# Editing a minibinder against an Actinoplanes anti-sigma factor antagonist

The target is an anti-sigma factor antagonist from Actinoplanes, or possibly one domain of it.

Target sequence: MTGSFAVSKHDDGAGVIRLAVRGEIDDEVSDALAEIVANAAAQPGVTMLVIDLEKVRFLAAAGIRALLEGRAAALQHGRAYQVVNPRGVVHGVLATTGLLSLFQTTVRRAPASRARLGS

Starting design, 65 residues: SSELEEKLVEALFDYLKIAFKYGIDISPLISALKKYGFPDLEKYSEEEIREILRKIAEEIIRNAQ

Predicted complex (target, then binder):
């Protein structure tokens, strides 16, 4: 099935948490990925969440959804969010769908009370 | 492979559904579809859209090599 799906969490310092994802991201694992990302975004002291796709071999639509939900969660907690290192067909999917710039551009919403007007 | 190609076709097709849910601009995917002569998606059945997406999937696989 989705043989080696895994996520490793790395503390890169200065509040930067890197989630190194590997394997194939399909319907079976996408909810788990979204939950892992949301939990990391909620941790105290996080300033930036980096989703590293270097070892991801395939990204289904549900995986794209998980990355988008993760982005929304990070921004709701006032964290910067970036997706990095898409390779091969994963890069092709993100480029063709126009998501490459959305995911690779670092975005941050201020973690102040007035920043809670939307997602 | 034809298995990878079919997985990519379904990923792109399902992405269209997600794009509407999240309000994502699909113009980049529309532009890719236009390269194969299909400028008006409303004229085509789901099966026809999948055939166009297959051409895009083939290109993605080629470019990944």
């Amino acid at each position: 099935m989705t043989g080696s799906f895994a996520v490793s969490k790395h503390d890169d310092g200065a509040g930067v948490i890197r989630l190194a994802v590997r394997g194939e991201i399909d319907d079976e694992v996408s909810d788990a990925l979204a939950e892992i990302v949301a939990n990391a975004a909620a941790q105290p002291g996080v300033t930036m969440l980096v989703i590293d796709l270097e070892k991801v071999r395939f990204l289904a639509a549900a995986g794209i959804r998980a990355l988008l939900e993760g982005r929304a969660a990070a921004l709701q907690h006032g964290r910067a969010y970036q997706v990095v290192n898409p390779r091969g067909v994963v890069h092709g999917v993100l480029a063709t769908t126009g998501l490459l710039s959305l995911f690779q551009t670092t975005v941050r919403r201020a973690p102040a009370s007035r920043a809670r007007l939307g997602s | 492979s034809s298995e990878l190609e079919e997985k990519l076709v379904e990923a792109l097709f399902d992405y269209l559904k997600i794009a509407f849910k999240y309000g994502i601009d699909i113009s980049p995917l529309i532009s890719a579809l236009k390269k194969y002569g299909f400028p008006d998606l409303e004229k085509y059945s789901e099966e026809e859209i999948r055939e166009i997406l297959r051409k895009i999937a083939e290109e993605i696989i080629r470019n990944a090599q």

All structures here are computed, and every verdict on binding comes from a prediction rather than a measurement.

The binder has three helices. Along the first, Leu4 and Leu8 rest against target Phe58 and Val89, Lys7 pairs with target Glu24, and Tyr15 lies on target Ile64, Thr97 and Leu99, hydrogen bonding to the Thr97 backbone. Binder Tyr22 reaches target Arg65 and Glu69. The second helix runs past target Thr96 to Gly98, and the third sets Ile60 and Ala64 against the target's surface around Val89. This is the first working design, and all edits are to the binder.

## 1. Leu29Met/Ile60Val

Leu29, in helix 2, shares a backbone hydrogen bond with target Thr96, while Ile60, in helix 3, covers target Val89, Gly92 and Val93. The variant is a far poorer predicted binder and is dropped. Met29 touches target Thr97 without the backbone bond, and the shorter Val60 misses Val93. Either loss could loosen the fit.

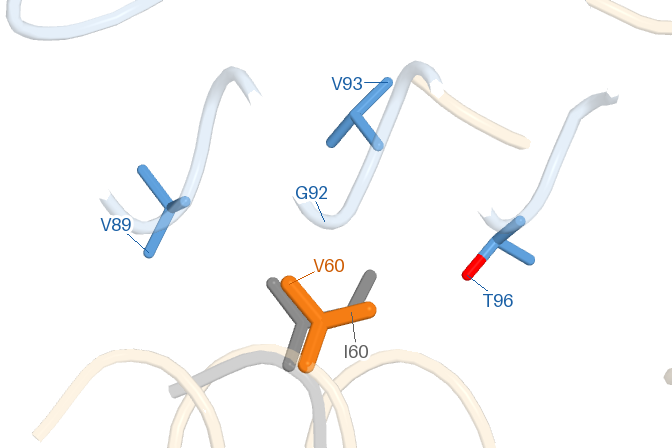
Ile60Val beside target Val89, Gly92, Val93 and Thr96, with the old side chain gray, the new one orange and target residues blue. Each close-up shows one of several predicted models, with close polar atoms joined by dashes; a bond that most other predictions lack is treated as absent in the text.

## 2. Leu8Arg/Ile24Phe

Leu8 sits against target Phe58 and Val89, and Ile24, in a loop, meets target Leu68. By the model, this pair is much less likely to bind. No reliable placement emerges, so the new contacts are unknown. A long, charged arginine probably suits the nonpolar patch badly, though the phenylalanine may also crowd its site.

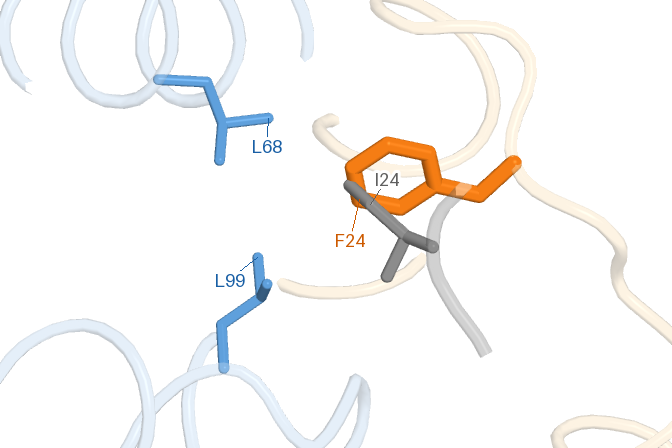
Ile24Phe near target Leu68 and Leu99, with the variant laid onto the earlier design's pose.

## 3. Leu4Trp/Tyr22His

In helix 1, Leu4 contacts target Phe58 and Val89, while Tyr22 leans on target Arg65 and hydrogen bonds to Glu69. The result is a much poorer predicted binder, with an uncertain position on the target. Tryptophan may be too bulky, or histidine too short to reach the glutamate.

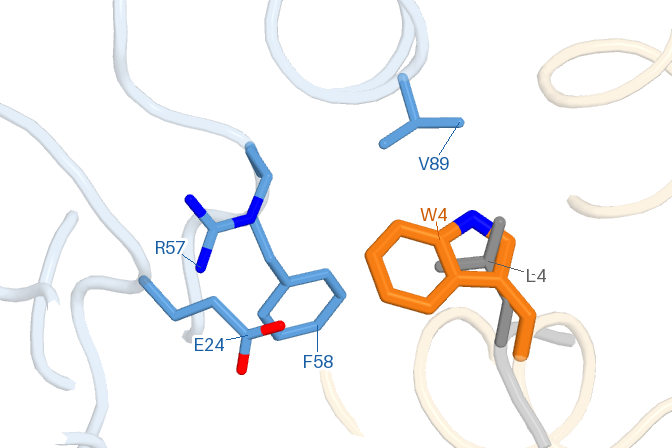
Leu4Trp among target Glu24, Arg57, Phe58 and Val89.

## 4. Pro28Leu/Ile60Tyr

Pro28, in helix 2, lies against target Thr97 and Gly98, and Ile60 spans target Val89, Gly92 and Val93. The model makes binding far less likely and settles on no clear arrangement. Glycine lets a partner approach the target helix closely, which may leave little room for tyrosine at binder position 60. Losing the rigid proline could also matter.

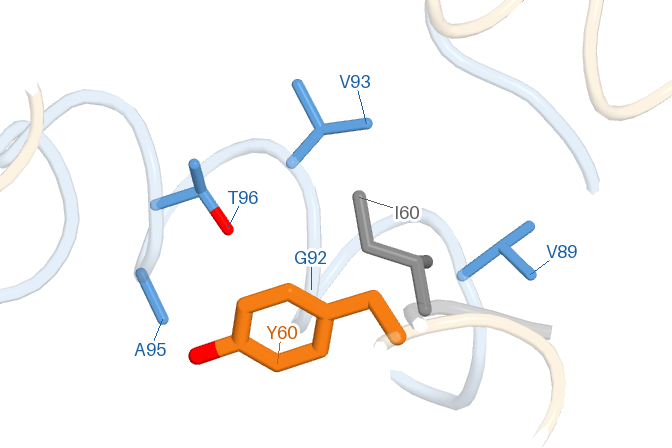
Ile60Tyr beside target Val89, Gly92, Val93, Ala95 and Thr96.

## 5. Leu8Tyr/Ile56Ser

Leu8 meets target Phe58 and Val89, whereas Ile56, in helix 3, only grazes target Thr96. This variant is a far poorer predicted binder and cannot be placed with confidence. Tyrosine, like arginine, may be too large at position 8, and serine may weaken the binder's own hydrophobic core.

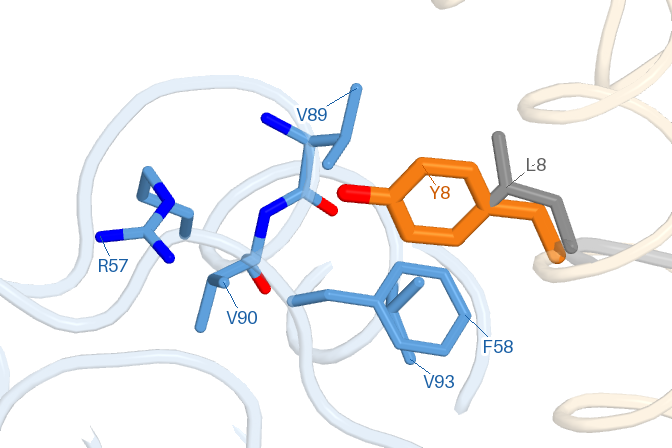
Leu8Tyr near target Arg57, Phe58, Val89, Val90 and Val93, overlaid on the earlier design's pose.

## 6. Lys7Arg/Leu8Thr

Lys7 forms a salt bridge with target Glu24 and touches Phe58, which Leu8 also contacts along with Val89. The variant is more likely to bind, by the model, and becomes the working design. Arg7 keeps both of lysine's partners, while Thr8 only brushes target Phe58, Val89 and Val93. Arginine's flat, charged tip may suit a carboxylate beside an aromatic ring, or the smaller threonine may relieve crowding.

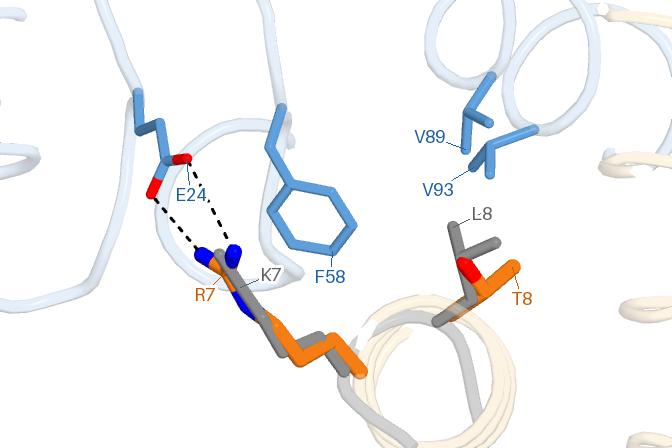
Lys7Arg and Leu8Thr with target Glu24, Phe58, Val89 and Val93.

## 7. Leu4Val/Ile61Val

Leu4 touches target Phe58 and Val89, and Ile61, in helix 3, skims that same valine. The variant is about as likely to bind, by the model, so the working design stays. Both new valines make only slight contact with Val89, suggesting that leucine's full reach at position 4 is dispensable.

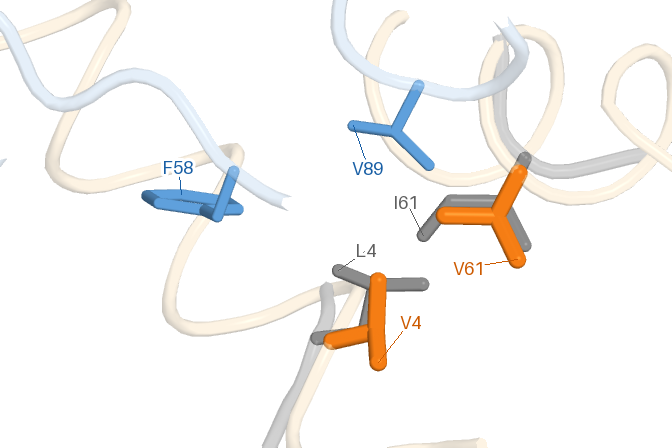
Leu4Val and Ile61Val near target Phe58 and Val89.

## 8. Tyr15Trp/Ile56Met

Tyr15 occupies the patch formed by target Ile64, Thr97 and Leu99, and Ile56 is just within reach of target Thr96. These edits give a poorer predicted binder. Trp15 adds target Leu68 and Met56 settles against Thr96, but binder Ala11 loses target Ala60. The larger side chains may gain contact at the cost of shifting helix 1.

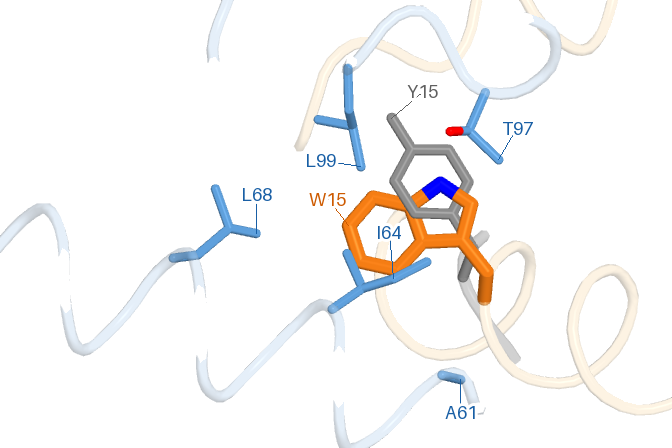
Tyr15Trp with target Ala61, Ile64, Leu68, Thr97 and Leu99.

## 9. Arg7Asn/Tyr15Ser

Arg7 pairs with target Glu24 beside Phe58, and Tyr15 covers target Ile64, Thr97 and Leu99. Binding becomes much less likely, by the model. Asn7 keeps Phe58 but has no salt bridge, Ser15 retains only Thr97, and binder Ala11 leaves target Ala60. New contacts, from binder Leu12 to target Val93 and Thr96 and from binder Ile24 to target Leu102, apparently cannot replace the charge pair and the ring.

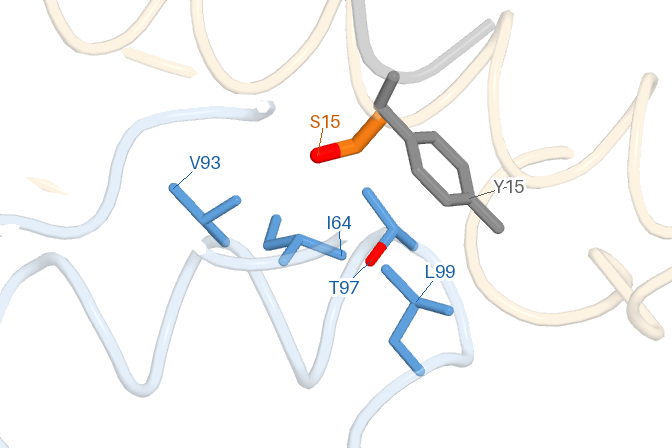
Tyr15Ser with target Ile64, Val93, Thr97 and Leu99.

## 10. Ile18Leu/Tyr44Asp

In the working design, Ile18 of helix 1 touches target Ala61 and Arg65, while the loop residue Tyr44 has no consistent partner on the target. The variant is a better predicted binder, and both edits are carried forward. Leu18 trades Ala61 for target Ile64 and keeps Arg65, although binder Ala11 loses target Ala60. Leucine favors helices and may fit this nonpolar surface better. Asp44 stays off the interface, but an indirect contribution is possible.

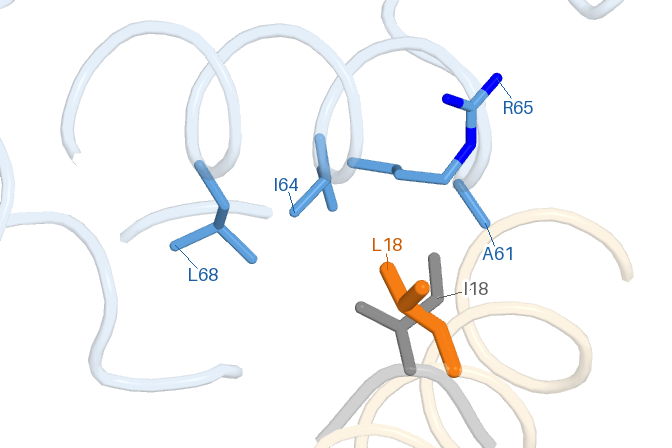
Ile18Leu beside target Ala61, Ile64, Arg65 and Leu68.

## 11. Tyr15Ile/Ile60Tyr

Tyr15 lies on target Ile64, Thr97 and Leu99, and Ile60 on target Val89, Gly92 and Val93. Exchanging their residue types yields a far poorer predicted binder with no dependable binding mode. Isoleucine may underfill the first site while tyrosine overfills the second.

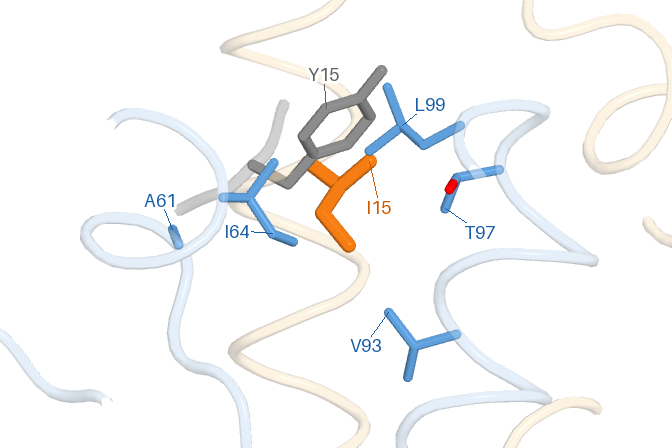
Tyr15Ile near target Ala61, Ile64, Val93, Thr97 and Leu99.

## 12. Leu4Phe/Tyr15Phe

Leu4 rests on target Phe58 and Val89, and Tyr15 on target Ile64, Thr97 and Leu99. By the model, the variant is less likely to bind, and it is set aside. Both phenylalanines keep the old partners, binder Asp14 and Leu18 gain target Ala61, and binder Ile24 regains target Leu68. These contacts do not explain the decline.

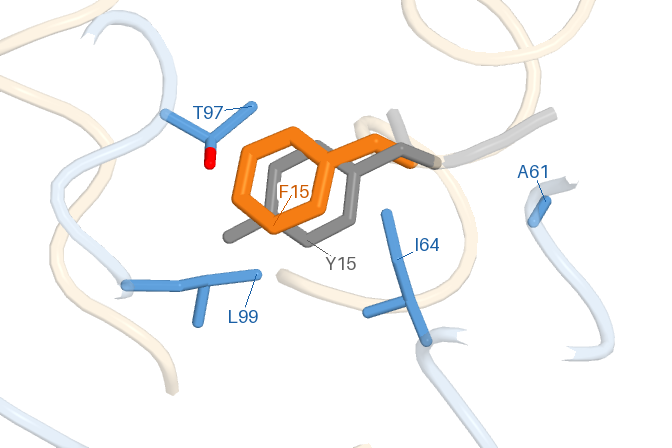
Tyr15Phe with target Ala61, Ile64, Thr97 and Leu99.

## 13. Ala32Gly/Ile60Gln

Ala32, in helix 2, lightly touches target Thr96, and Ile60 covers target Val89, Gly92 and Val93. The model finds this variant far less likely to bind and gives it no trustworthy placement. Glutamine would bring a polar amide to a nonpolar surface, and glycine may destabilize helix 2.

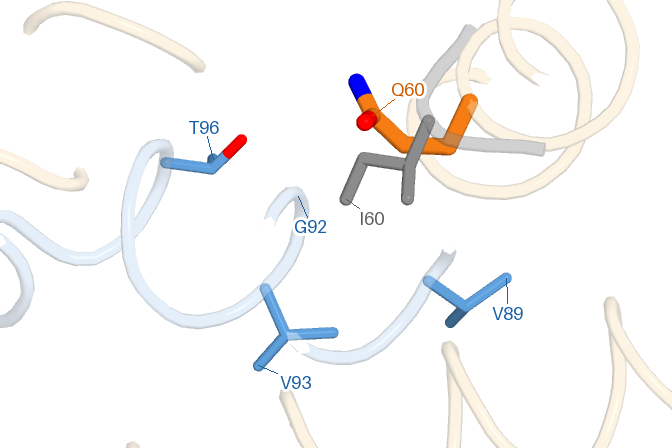
Ile60Gln near target Val89, Gly92, Val93 and Thr96, superimposed on the earlier design's pose.

## 14. Tyr15Trp/Ile60Thr

Tyr15 contacts target Ile64, Thr97 and Leu99, while Ile60 contacts target Val89, Gly92 and Val93. The combination is a much poorer predicted binder. Trp15 keeps tyrosine's partners, but Thr60 holds only Gly92, and binder Leu4 also loses Val89. The small, polar threonine probably leaves the target's valines poorly covered, though tryptophan may share the cost.

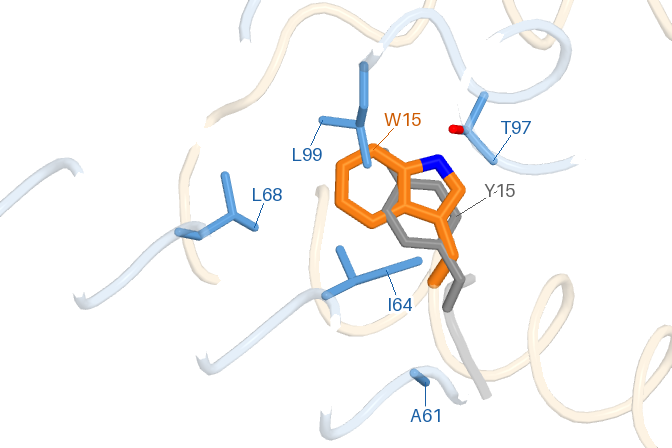
Tyr15Trp among target Ala61, Ile64, Leu68, Thr97 and Leu99.

## 15. Tyr15Phe/Pro39Lys

Tyr15 sits against target Ile64, Thr97 and Leu99, and Pro39 lies in a loop without lasting target contact. This variant is more likely to bind, by the model, and replaces the working design. Phe15 keeps the same partners and Lys39 remains off the interface. Binder Tyr22 regains target Arg65 and its hydrogen bond to Glu69, and binder Ile24 regains target Leu68, while Ile60 loses target Val93.

A ring without a hydroxyl may suit this largely nonpolar patch. Yet Tyr15Phe also appears in variant 12, so its companion matters: Leu4Phe may hurt there, Pro39Lys may help here, or both.

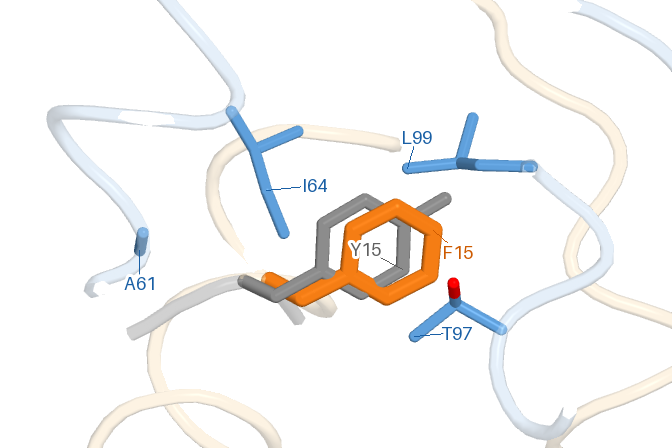
Tyr15Phe beside target Ala61, Ile64, Thr97 and Leu99.

## 16. Phe13Tyr/Lys55Gly

Neither Phe13, in helix 1, nor Lys55, in helix 3, makes sustained contact with the target. The variant is a poorer predicted binder. The new residues also stay clear, but binder Ile24 loses target Leu68. The effect is presumably indirect, perhaps through glycine loosening helix 3.

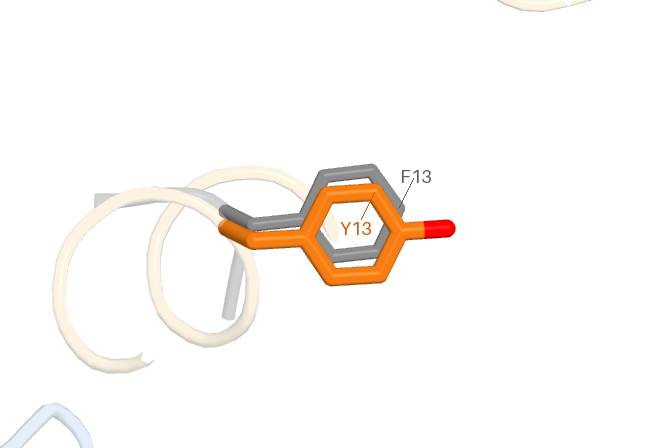
Phe13Tyr, with no target residue close enough to be drawn.

## 17. Ile26Leu/Ser45Lys

Ile26 and Ser45 are loop residues with no regular target partners. By the model, the variant is less likely to bind, and the working design stands. Neither replacement gains a stable contact, so the interface offers no explanation.

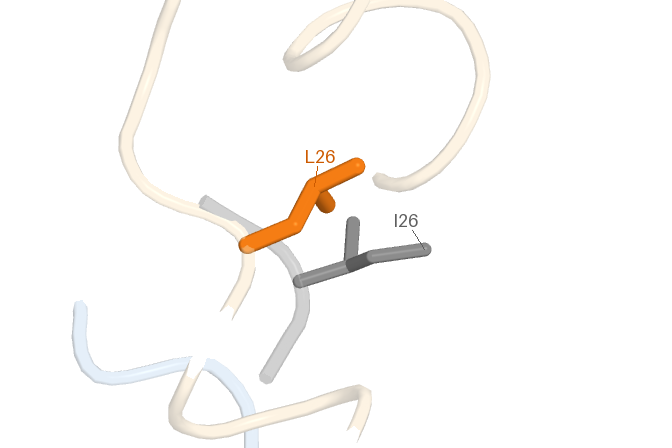
Ile26Leu, with no target residue near enough to show.

## The resulting design

Variant 15 is the best overall and a far better predicted binder than the start, with a confidently modelled interface. It carries Lys7Arg/Leu8Thr/Tyr15Phe/Ile18Leu/Pro39Lys/Tyr44Asp.

Final sequence: SSELEERTVEALFDFLKLAFKYGIDISPLISALKKYGFKDLEKDSEEEIREILRKIAEEIIRNAQ

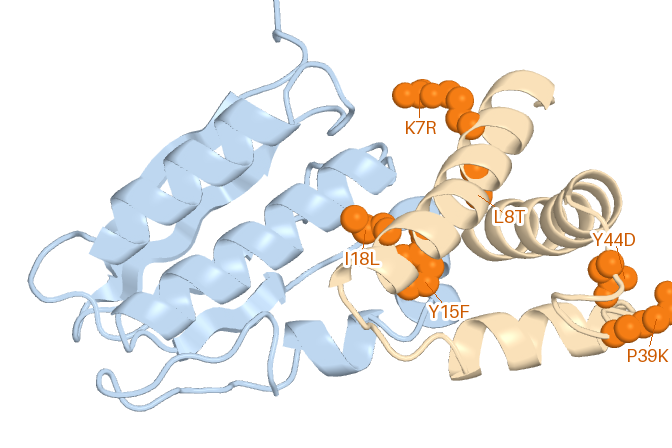
The whole final complex, with the target pale blue, the binder pale orange and side chains that differ from the start as orange spheres.

## What this target wants

Because the edits come in pairs, preferences at single positions are inferences. The predictions favor a close, mostly nonpolar fit with polar contacts at either end of helix 1: binder Arg7 to target Glu24, and binder Tyr22 to target Glu69.

Between them, the favored design has phenylalanine at binder position 15, over target Ile64, Thr97 and Leu99, and leucine at 18, against target Ile64 and Arg65. Near target Phe58 and Val89, binder position 8 does best with a small residue such as threonine, and position 4 accepts leucine or valine. Isoleucine at binder position 60 appears well matched to target Val89 and Gly92, since every variant replacing it is a far poorer predicted binder. The design also keeps small alanines at 11 and 64, Ile24 against target Leu68 and Leu99, Pro28 against target Gly98, and the backbone bond from Leu29 to target Thr96.

The predictions argue against aromatics at 4, long or bulky residues at 8, losing the positive charge at 7, tryptophan or non-aromatic residues at 15, and glycine within the helices. Extra contacts alone do not ensure a better predicted binder.